# Fitting a helical minibinder to Adeh_1087

The surface this binder covers is made of two helical stretches and the loops beside them. It is mostly nonpolar and rich in alanine, with some valine, leucine, isoleucine and glycine, and a single threonine. It belongs to the UPF0235 protein Adeh_1087 from Anaeromyxobacter dehalogenans.

Target sequence: MAWARDEGGAAVLEILVQPRASRTRAVGEHDGRLKIQLAAPPVDGAANAALVEFLAVALGVRRADVALLRGEAGRRKTVRVAGITAAAAVAALAP

The starting design, a minibinder of 63 residues: SEEELRRFGKRAYPRAVRIARKDPELRKLFRKALRAKSVEEYYFYAGKVLRKYIEKKGELKEQ

A model of the two together, with the target as the first chain:
Amino acid sequence: MAWARDEGGAAVLEILVQPRASRTRAVGEHDGRLKIQLAAPPVDGAANAALVEFLAVALGVRRADVALLRGEAGRRKTVRVAGITAAAAVAALAP
Amino acid sequence: SEEELRRFGKRAYPRAVRIARKDPELRKLFRKALRAKSVEEYYFYAGKVLRKYIEKKGELKEQ
């Protein structure tokens, strides 16, 4: 899948965030990234926290396993999730 | 069918994840799903977690 790759025992995910959504959910691939709607205001800290929480819950990992590598500011984000393969992440997050 | 199993698994999966955090046996099975090399392997192990959860829920109701 274009938005997920394996890296050293972790999955690296390329994500496009859409804040101010009515609910938080993964909605599919958009321009090579997994688009995730966030029920969060468009404030970088709130959006990043909501994204981390969503991924931890959806993938069944701890928040500590989820690290934002790039895109702390902005909608394009790169996230590393320890302890999961790209295949498993795709299975869990594909709509 | 496989498609029906995928839809069922996706509906029940969030609850199974929460239960796996508290049950060592289910957590062990769930970790295998996280290490899956394919989507099919993921659903195989996720299915085992869900099935075992349902069996445990049934046993608790009988007590």
């Amino acid at each position: 899948m274009a938005w997920a790759r394996d890296e050293g025992g972790a999955a690296v995910l390329e994500i496009l965030v859409q804040p101010r959504a009515s609910r938080t959910r993964a909605v599919g691939e958009h321009d090579g990234r997994l688009k995730i709607q966030l029920a969060a205001p468009p404030v970088d800290g709130a959006a990043n926290a909501a994204l981390v929480e969503f991924l931890a819950v959806a993938l069944g990992v701890r928040r500590a396993d989820v690290a934002l590598l790039r895109g702390e500011a902005g909608r394009r984000k790169t996230v590393r999730v320890a302890g999961i393969t790209a295949a498993a992440a795709v299975a869990a997050l594909a709509p | 069918s496989e498609e029906e199993l995928r839809r069922f698994g996706k509906r029940a999966y969030p609850r199974a994840v929460r239960i796996a955090r508290k049950d060592p046996e289910l957590r062990k099975l769930f970790r295998k799903a996280l290490r899956a090399k394919s989507v099919e392997e993921y659903y195989f192990y996720a299915g085992k977690v869900l099935r075992k959860y349902i069996e445990k829920k049934g046993e608790l109701k009988e007590q």

All structures and effects here are computed rather than measured, with each outcome drawn from a comparison of predicted interfaces.

On the target, one side of the site runs from Val57 to Val61. The other comprises the Gly83 to Thr85 loop and the helix carrying Ala87, Ala88, Val90, Ala91 and Ala92. Each round makes one change to the binder and is judged against the best design so far, initially the starting design.

## The binder's first helix

Round 1. What does Tyr13Glu do, swapping an aromatic ring in the first helix for an acid?

Prediction: The modelled interaction stays about the same. Tyr13 only grazes the target's Ala58, and glutamate finds no lasting partner, so there seems to be little to lose in this pose. Tyrosine stays.

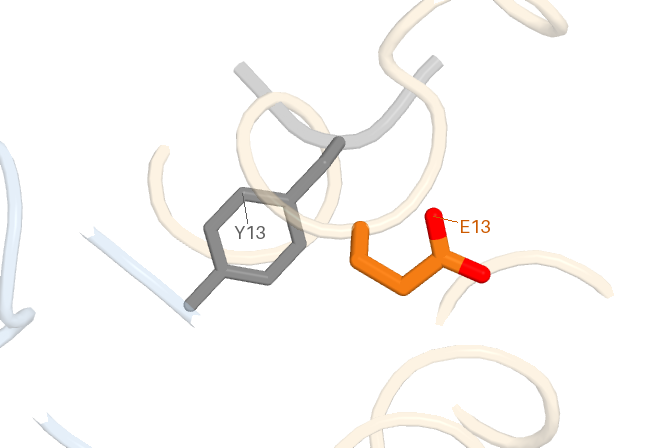
Tyr13Glu, with the old binder laid onto the new pose, the old side chain gray and the new one orange; target residues, blue in close-ups, are too distant to be drawn here. Dashes in these pictures mark polar contacts in a single prediction; some don't hold up in repeat predictions, and the text doesn't count them.

Round 2. Does Lys10Gln, which removes a positive charge one turn earlier, make a difference?

Prediction: The variant is predicted to bind about as well. Lys10 hydrogen-bonds to the backbone of the target's Ala94, while glutamine makes no consistent contact. That bond apparently adds little, perhaps because water competes for it. The change is not kept.

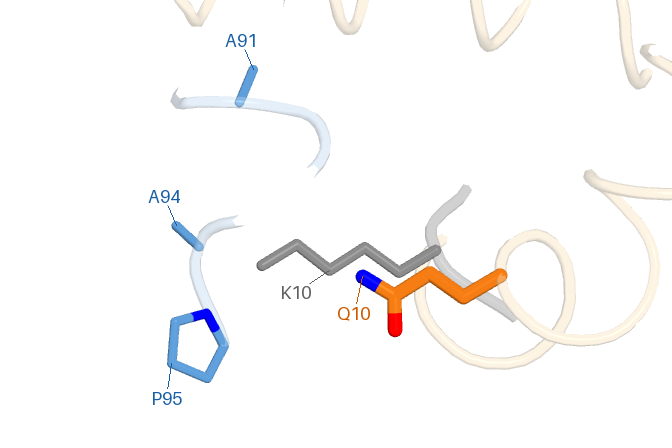
Lys10Gln beside the target's Ala91, Ala94 and Pro95.

## The target's Thr85 loop and alanine-rich helix

Round 3. How does Arg35His, at the end of the binder's second helix, fare?

Prediction: Modelled binding is essentially unchanged. Arginine brushes the target's Thr85, and histidine brushes both Gly83 and Thr85. Elsewhere the binder's Pro14 settles against the target's Val57, with no clear benefit, so arginine remains.

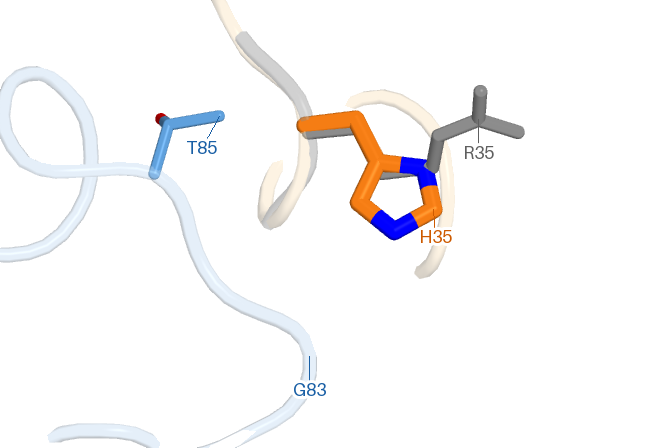
Arg35His near the target's Gly83 and Thr85.

Round 4. What comes of Val39Ile, which adds one carbon near the start of the third helix?

Prediction: The modelled interaction holds level. Valine rests against the target's Ala91, and isoleucine reaches Val90 as well. Both are branched and nonpolar, which probably explains why either suits this spot. The starting design remains the best design so far.

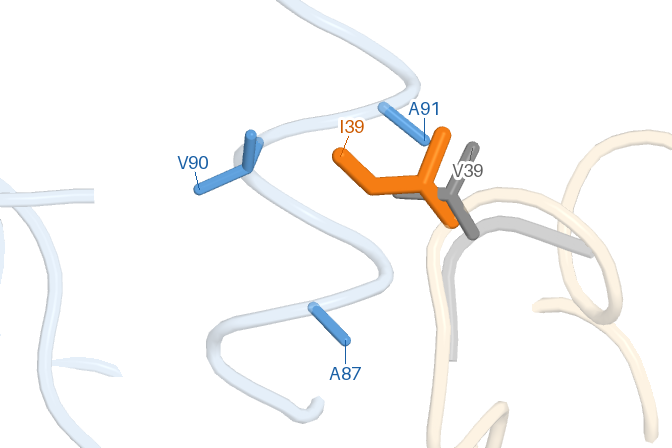
Val39Ile with the target's Ala87, Val90 and Ala91.

Round 5. What happens with Tyr42Ala, which cuts a ring in the third helix back to a methyl group?

Prediction: This design is predicted to bind far better. Tyr42 lies against the target's Ala88, Ala91 and Ala92, whereas alanine only skims Ala88 and Ala91. Other contacts shift: the binder's Tyr13 now meets the target's Ala92, its Val39 reaches Val90, and its Arg27 hydrogen-bonds to the backbone of Gly60. The binder's Phe30 eases off that glycine.

The likely explanation is that the ring props the proteins apart, since a face of alanines offers it no deep pocket. Tyr42Ala is carried forward as the best design so far.

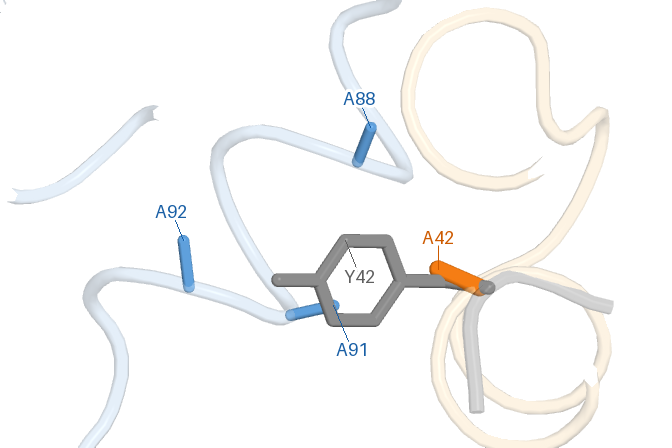
Tyr42Ala opposite the target's Ala88, Ala91 and Ala92.

Round 6. With Ala42 in place, what is the effect of Tyr13Arg in the first helix?

Prediction: The modelled interaction gets much weaker. Tyr13 now sits against the target's Ala92, a nonpolar contact that a charged, flexible arginine would probably replace poorly. The variant cannot be placed reliably, so its contacts are unknown. Glutamate's harmlessness in round 1 may reflect a design in which the ring lacks this job.

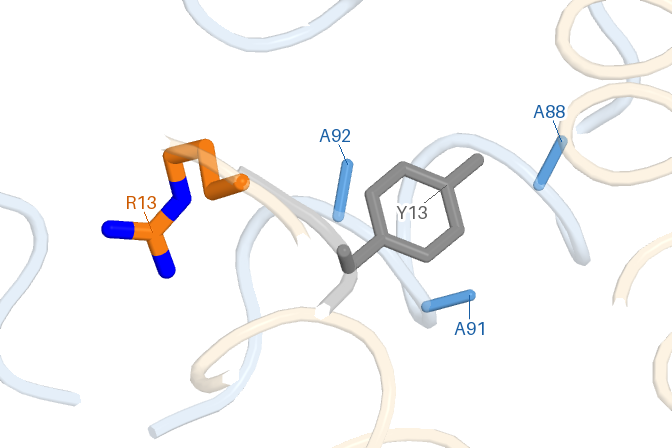
Tyr13Arg laid onto the earlier design's pose, with the target's Ala88, Ala91 and Ala92.

Round 7. How does the third helix take Val39Tyr?

Prediction: Binding is expected to be far worse. Valine nestles among the target's Ala87, Val90 and Ala91, but tyrosine retains only Ala91. The binder's Val17 moves against the target's Gly60, while Arg27 loses its hydrogen bond there. The ring seems too large for the spot and may shift the whole binder.

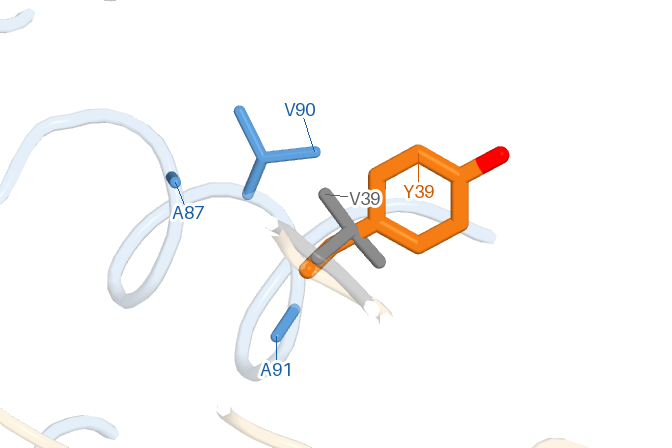
Val39Tyr beside the target's Ala87, Val90 and Ala91.

## Around the turn between the binder's second and third helices

Round 8. What does Ala36Glu do in the binder's connecting loop?

Prediction: It weakens the modelled interaction sharply. Ala36 uses its backbone to hydrogen-bond to the target's Thr85, and the glutamate variant has no dependable pose. A longer, charged side chain might disturb the turn that presents this bond, though no contacts confirm that.

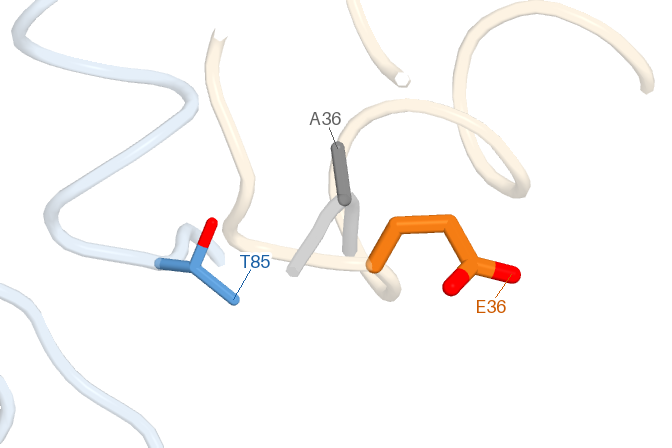
Ala36Glu laid onto the earlier design's pose, next to the target's Thr85.

Round 9. And Arg35Tyr, just before that loop?

Prediction: The variant is predicted to bind much worse. Arginine has only a glancing contact with the target's Thr85, and with tyrosine the binder's placement becomes uncertain. Histidine is tolerated in the starting design, so losing the charge is an unlikely sole cause. The larger ring may crowd the interface.

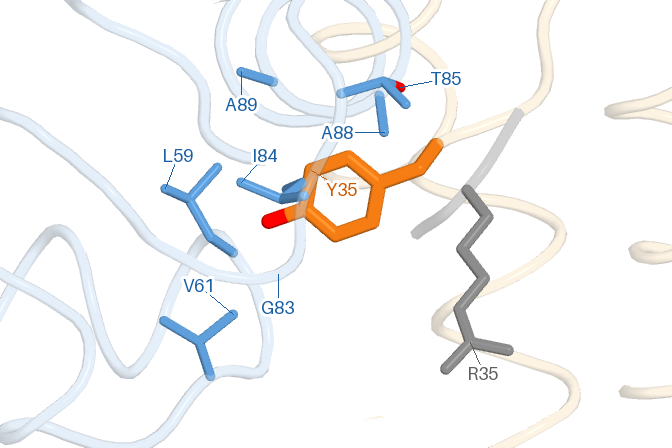
Arg35Tyr laid onto the earlier design's pose, with target residues including Val61, Gly83, Ile84 and Thr85.

Round 10. What follows from Val39Glu, which puts an acid in the third helix?

Prediction: Modelled binding falls steeply. Valine's contacts with the target's Ala87, Val90 and Ala91 are nonpolar, and no trustworthy pose emerges for glutamate. Burying a charge against those side chains would presumably strip away its water without supplying a partner.

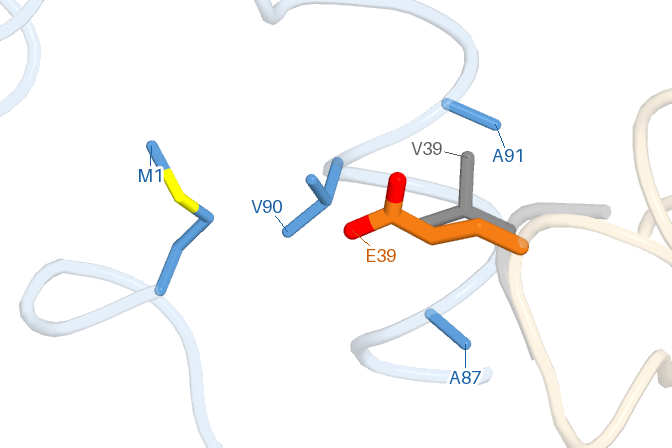
Val39Glu with the target's Met1, Ala87, Val90 and Ala91.

## From the target's Gly60 loop across to Val90

Round 11. How does Val17Trp, a much larger side chain in the first helix, turn out?

Prediction: The modelled interaction becomes far weaker. Valine lightly touches the target's Val57, Ala58 and Gly60. Tryptophan presses against Gly60, and the binder's Arg27 loses its hydrogen bond to that residue. As at position 42, bulk may prevent a close fit elsewhere.

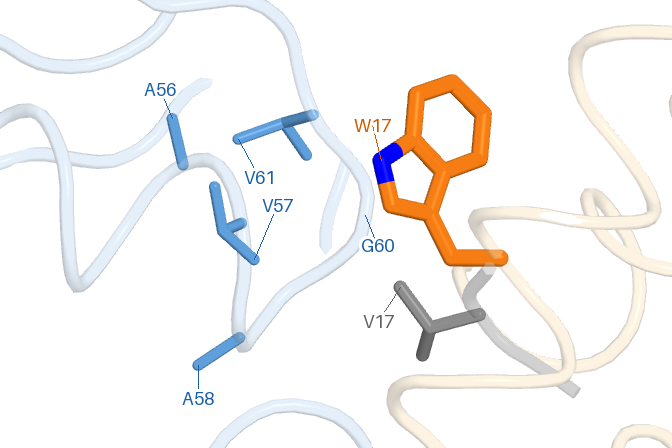
Val17Trp near the target's Ala56, Val57, Ala58, Gly60 and Val61.

Round 12. What about Leu34His in the second helix?

Prediction: This variant is predicted to bind far worse. Leucine lies against the target's Ile84 while its backbone hydrogen-bonds to Thr85. Histidine keeps all this and adds a hydrogen bond to the backbone of the target's Leu59.

The binder's Lys10, Pro14 and Val17 also gain contacts, but Tyr13 leaves the target's Ala92 and Arg27 releases Gly60. The new contacts evidently do not compensate, perhaps because a polar ring is a poor match for this greasy spot.

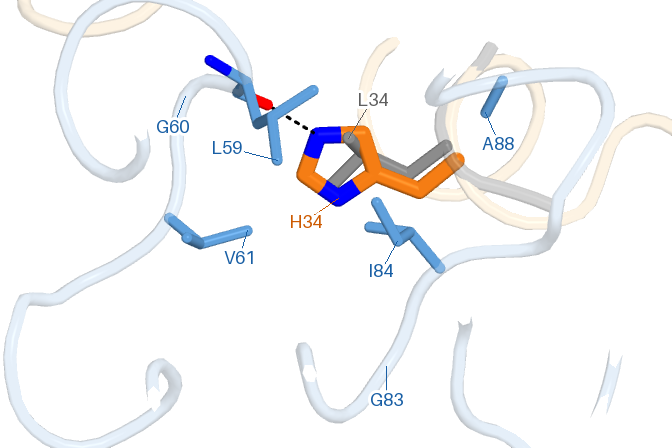
Leu34His among the target's Leu59, Gly60, Val61, Gly83, Ile84 and Ala88.

Round 13. What does a positive charge, Val39Arg, do in the third helix?

Prediction: Much weaker binding is expected. Arginine still lies along the target's Val90 and Ala91 but gives up valine's contact with Ala87. Taken with the isoleucine, tyrosine and glutamate variants, this suggests that the position needs a compact, nonpolar side chain.

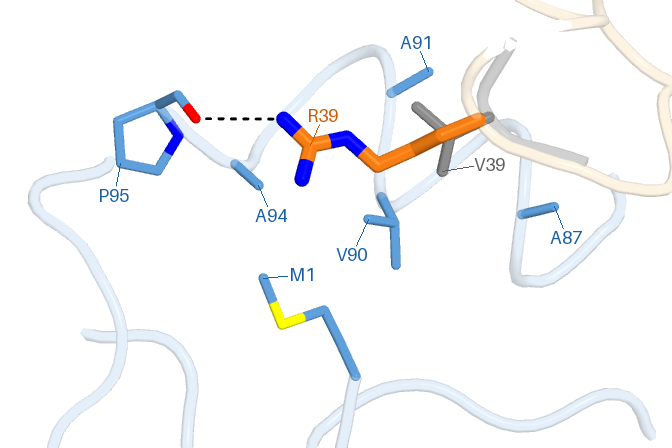
Val39Arg with target residues including Ala87, Val90, Ala91 and Ala94.

Round 14. How does Lys37Ile, a nonpolar swap in the binder's loop, compare?

Prediction: The modelled interaction gets weaker. Both side chains make only faint contact with the target's Ala87, so the local contacts do not explain it. Farther away, the binder's Arg27 loses its bond to the target's Gly60, possibly because a branched residue alters the loop's shape.

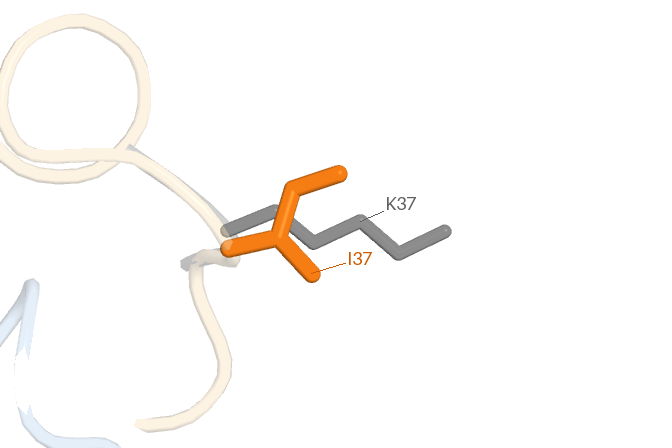
Lys37Ile, with no target residue near enough to be drawn.

Round 15. What happens when Phe30Ser removes a ring from the second helix?

Prediction: The design is predicted to bind much worse. Phe30 only grazes the target's Leu59 and Gly60, and serine has no stable contact. The binder's Tyr13 gains the target's Ala91, but the bond from Arg27 to Gly60 disappears. The ring may matter mainly by supporting the binder's own helices.

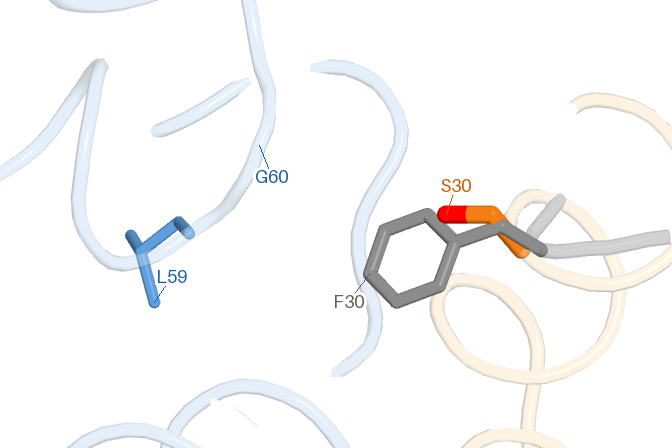
Phe30Ser beside the target's Leu59 and Gly60.

Round 16. Where does Leu34Thr, one turn along that helix, leave the design?

Prediction: The modelled interaction is far weaker. Threonine preserves the contact with the target's Ile84 and the backbone hydrogen bonds to Thr85, so the contacts alone give no reason. Being shorter and more polar, it may fill the space less well. Both replacements at this position point to a need for leucine's nonpolar bulk.

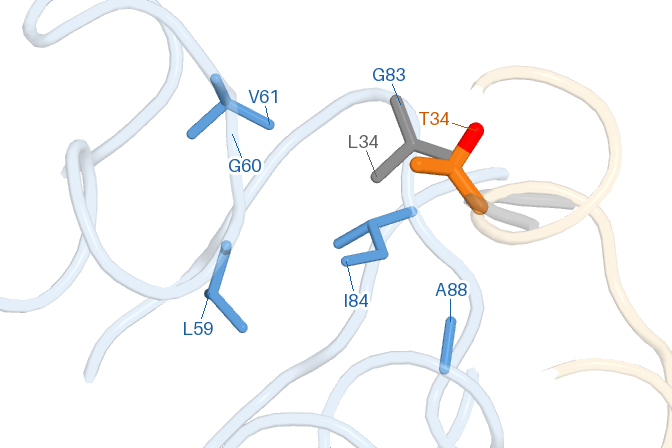
Leu34Thr among the target's Leu59, Gly60, Val61, Gly83, Ile84 and Ala88.

## The margins of the interface

Round 17. The best design so far still carries only Tyr42Ala; what does adding Ala12Asn in the first helix do?

Prediction: The design is predicted to bind better. Neither alanine nor asparagine keeps up any contact with the target, but the neighbouring Tyr13 gains one with the target's Ala91. The effect is probably indirect, perhaps a small adjustment in how the helix presents that ring. The change is carried forward.

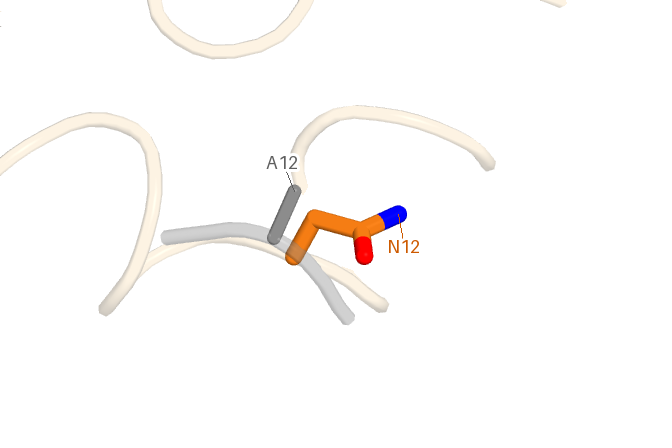
Ala12Asn, with no target residue within drawing range.

Round 18. What results from Lys37Glu, which reverses a charge in the binder's loop?

Prediction: Modelled binding hardly moves, and lysine stays. Either residue just brushes the target's Ala87. Set beside the isoleucine result, this suggests that the loop prefers a flexible, polar side chain, whichever charge it carries.

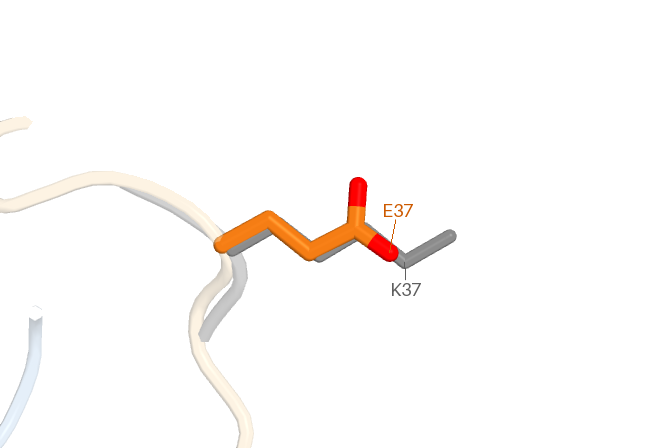
Lys37Glu, with no target residue close enough to appear.

## The interface as a whole

The best design overall is Ala12Asn + Tyr42Ala. It is predicted to bind far better than the starting design, and its interface is modelled with confidence.

Its sequence: SEEELRRFGKRNYPRAVRIARKDPELRKLFRKALRAKSVEEAYFYAGKVLRKYIEKKGELKEQ

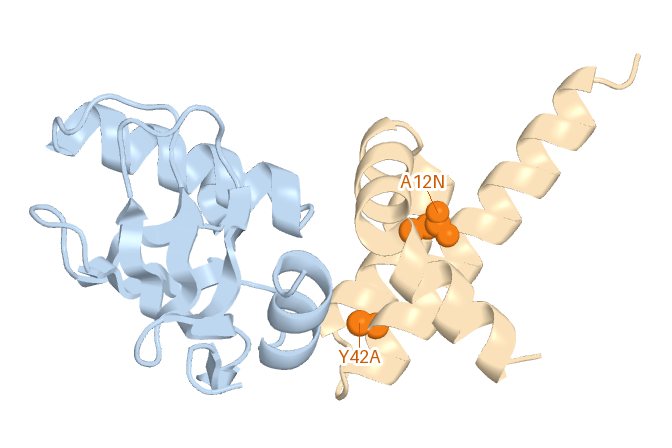
The final complex, with the target pale blue, the binder pale orange and the side chains changed by Ala12Asn + Tyr42Ala as orange spheres.

The predictions favor a close nonpolar fit secured by backbone hydrogen bonds. The binder's Leu34 rests on the target's Val61 and Ile84, while the backbones of Leu34 and Ala36 bond to the target's Thr85. Along the target's alanine-rich helix, the binder's Val39 covers Ala87, Val90 and Ala91, its Tyr13 lies on Ala91 and Ala92, and its Tyr43 also meets Ala91.

For the binder, that means favoring leucine at 34, a compact hydrophobic residue such as valine at 39, and a small one at 42, paired with tyrosine at 13. In supporting roles, the predictions prefer asparagine at 12, phenylalanine at 30, alanine at 36 and a polar residue at 37. They argue against large rings at 17, 35, 39 and 42, polar replacements at 30 and 34, glutamate at 36, arginine at 13, and either charge at 39.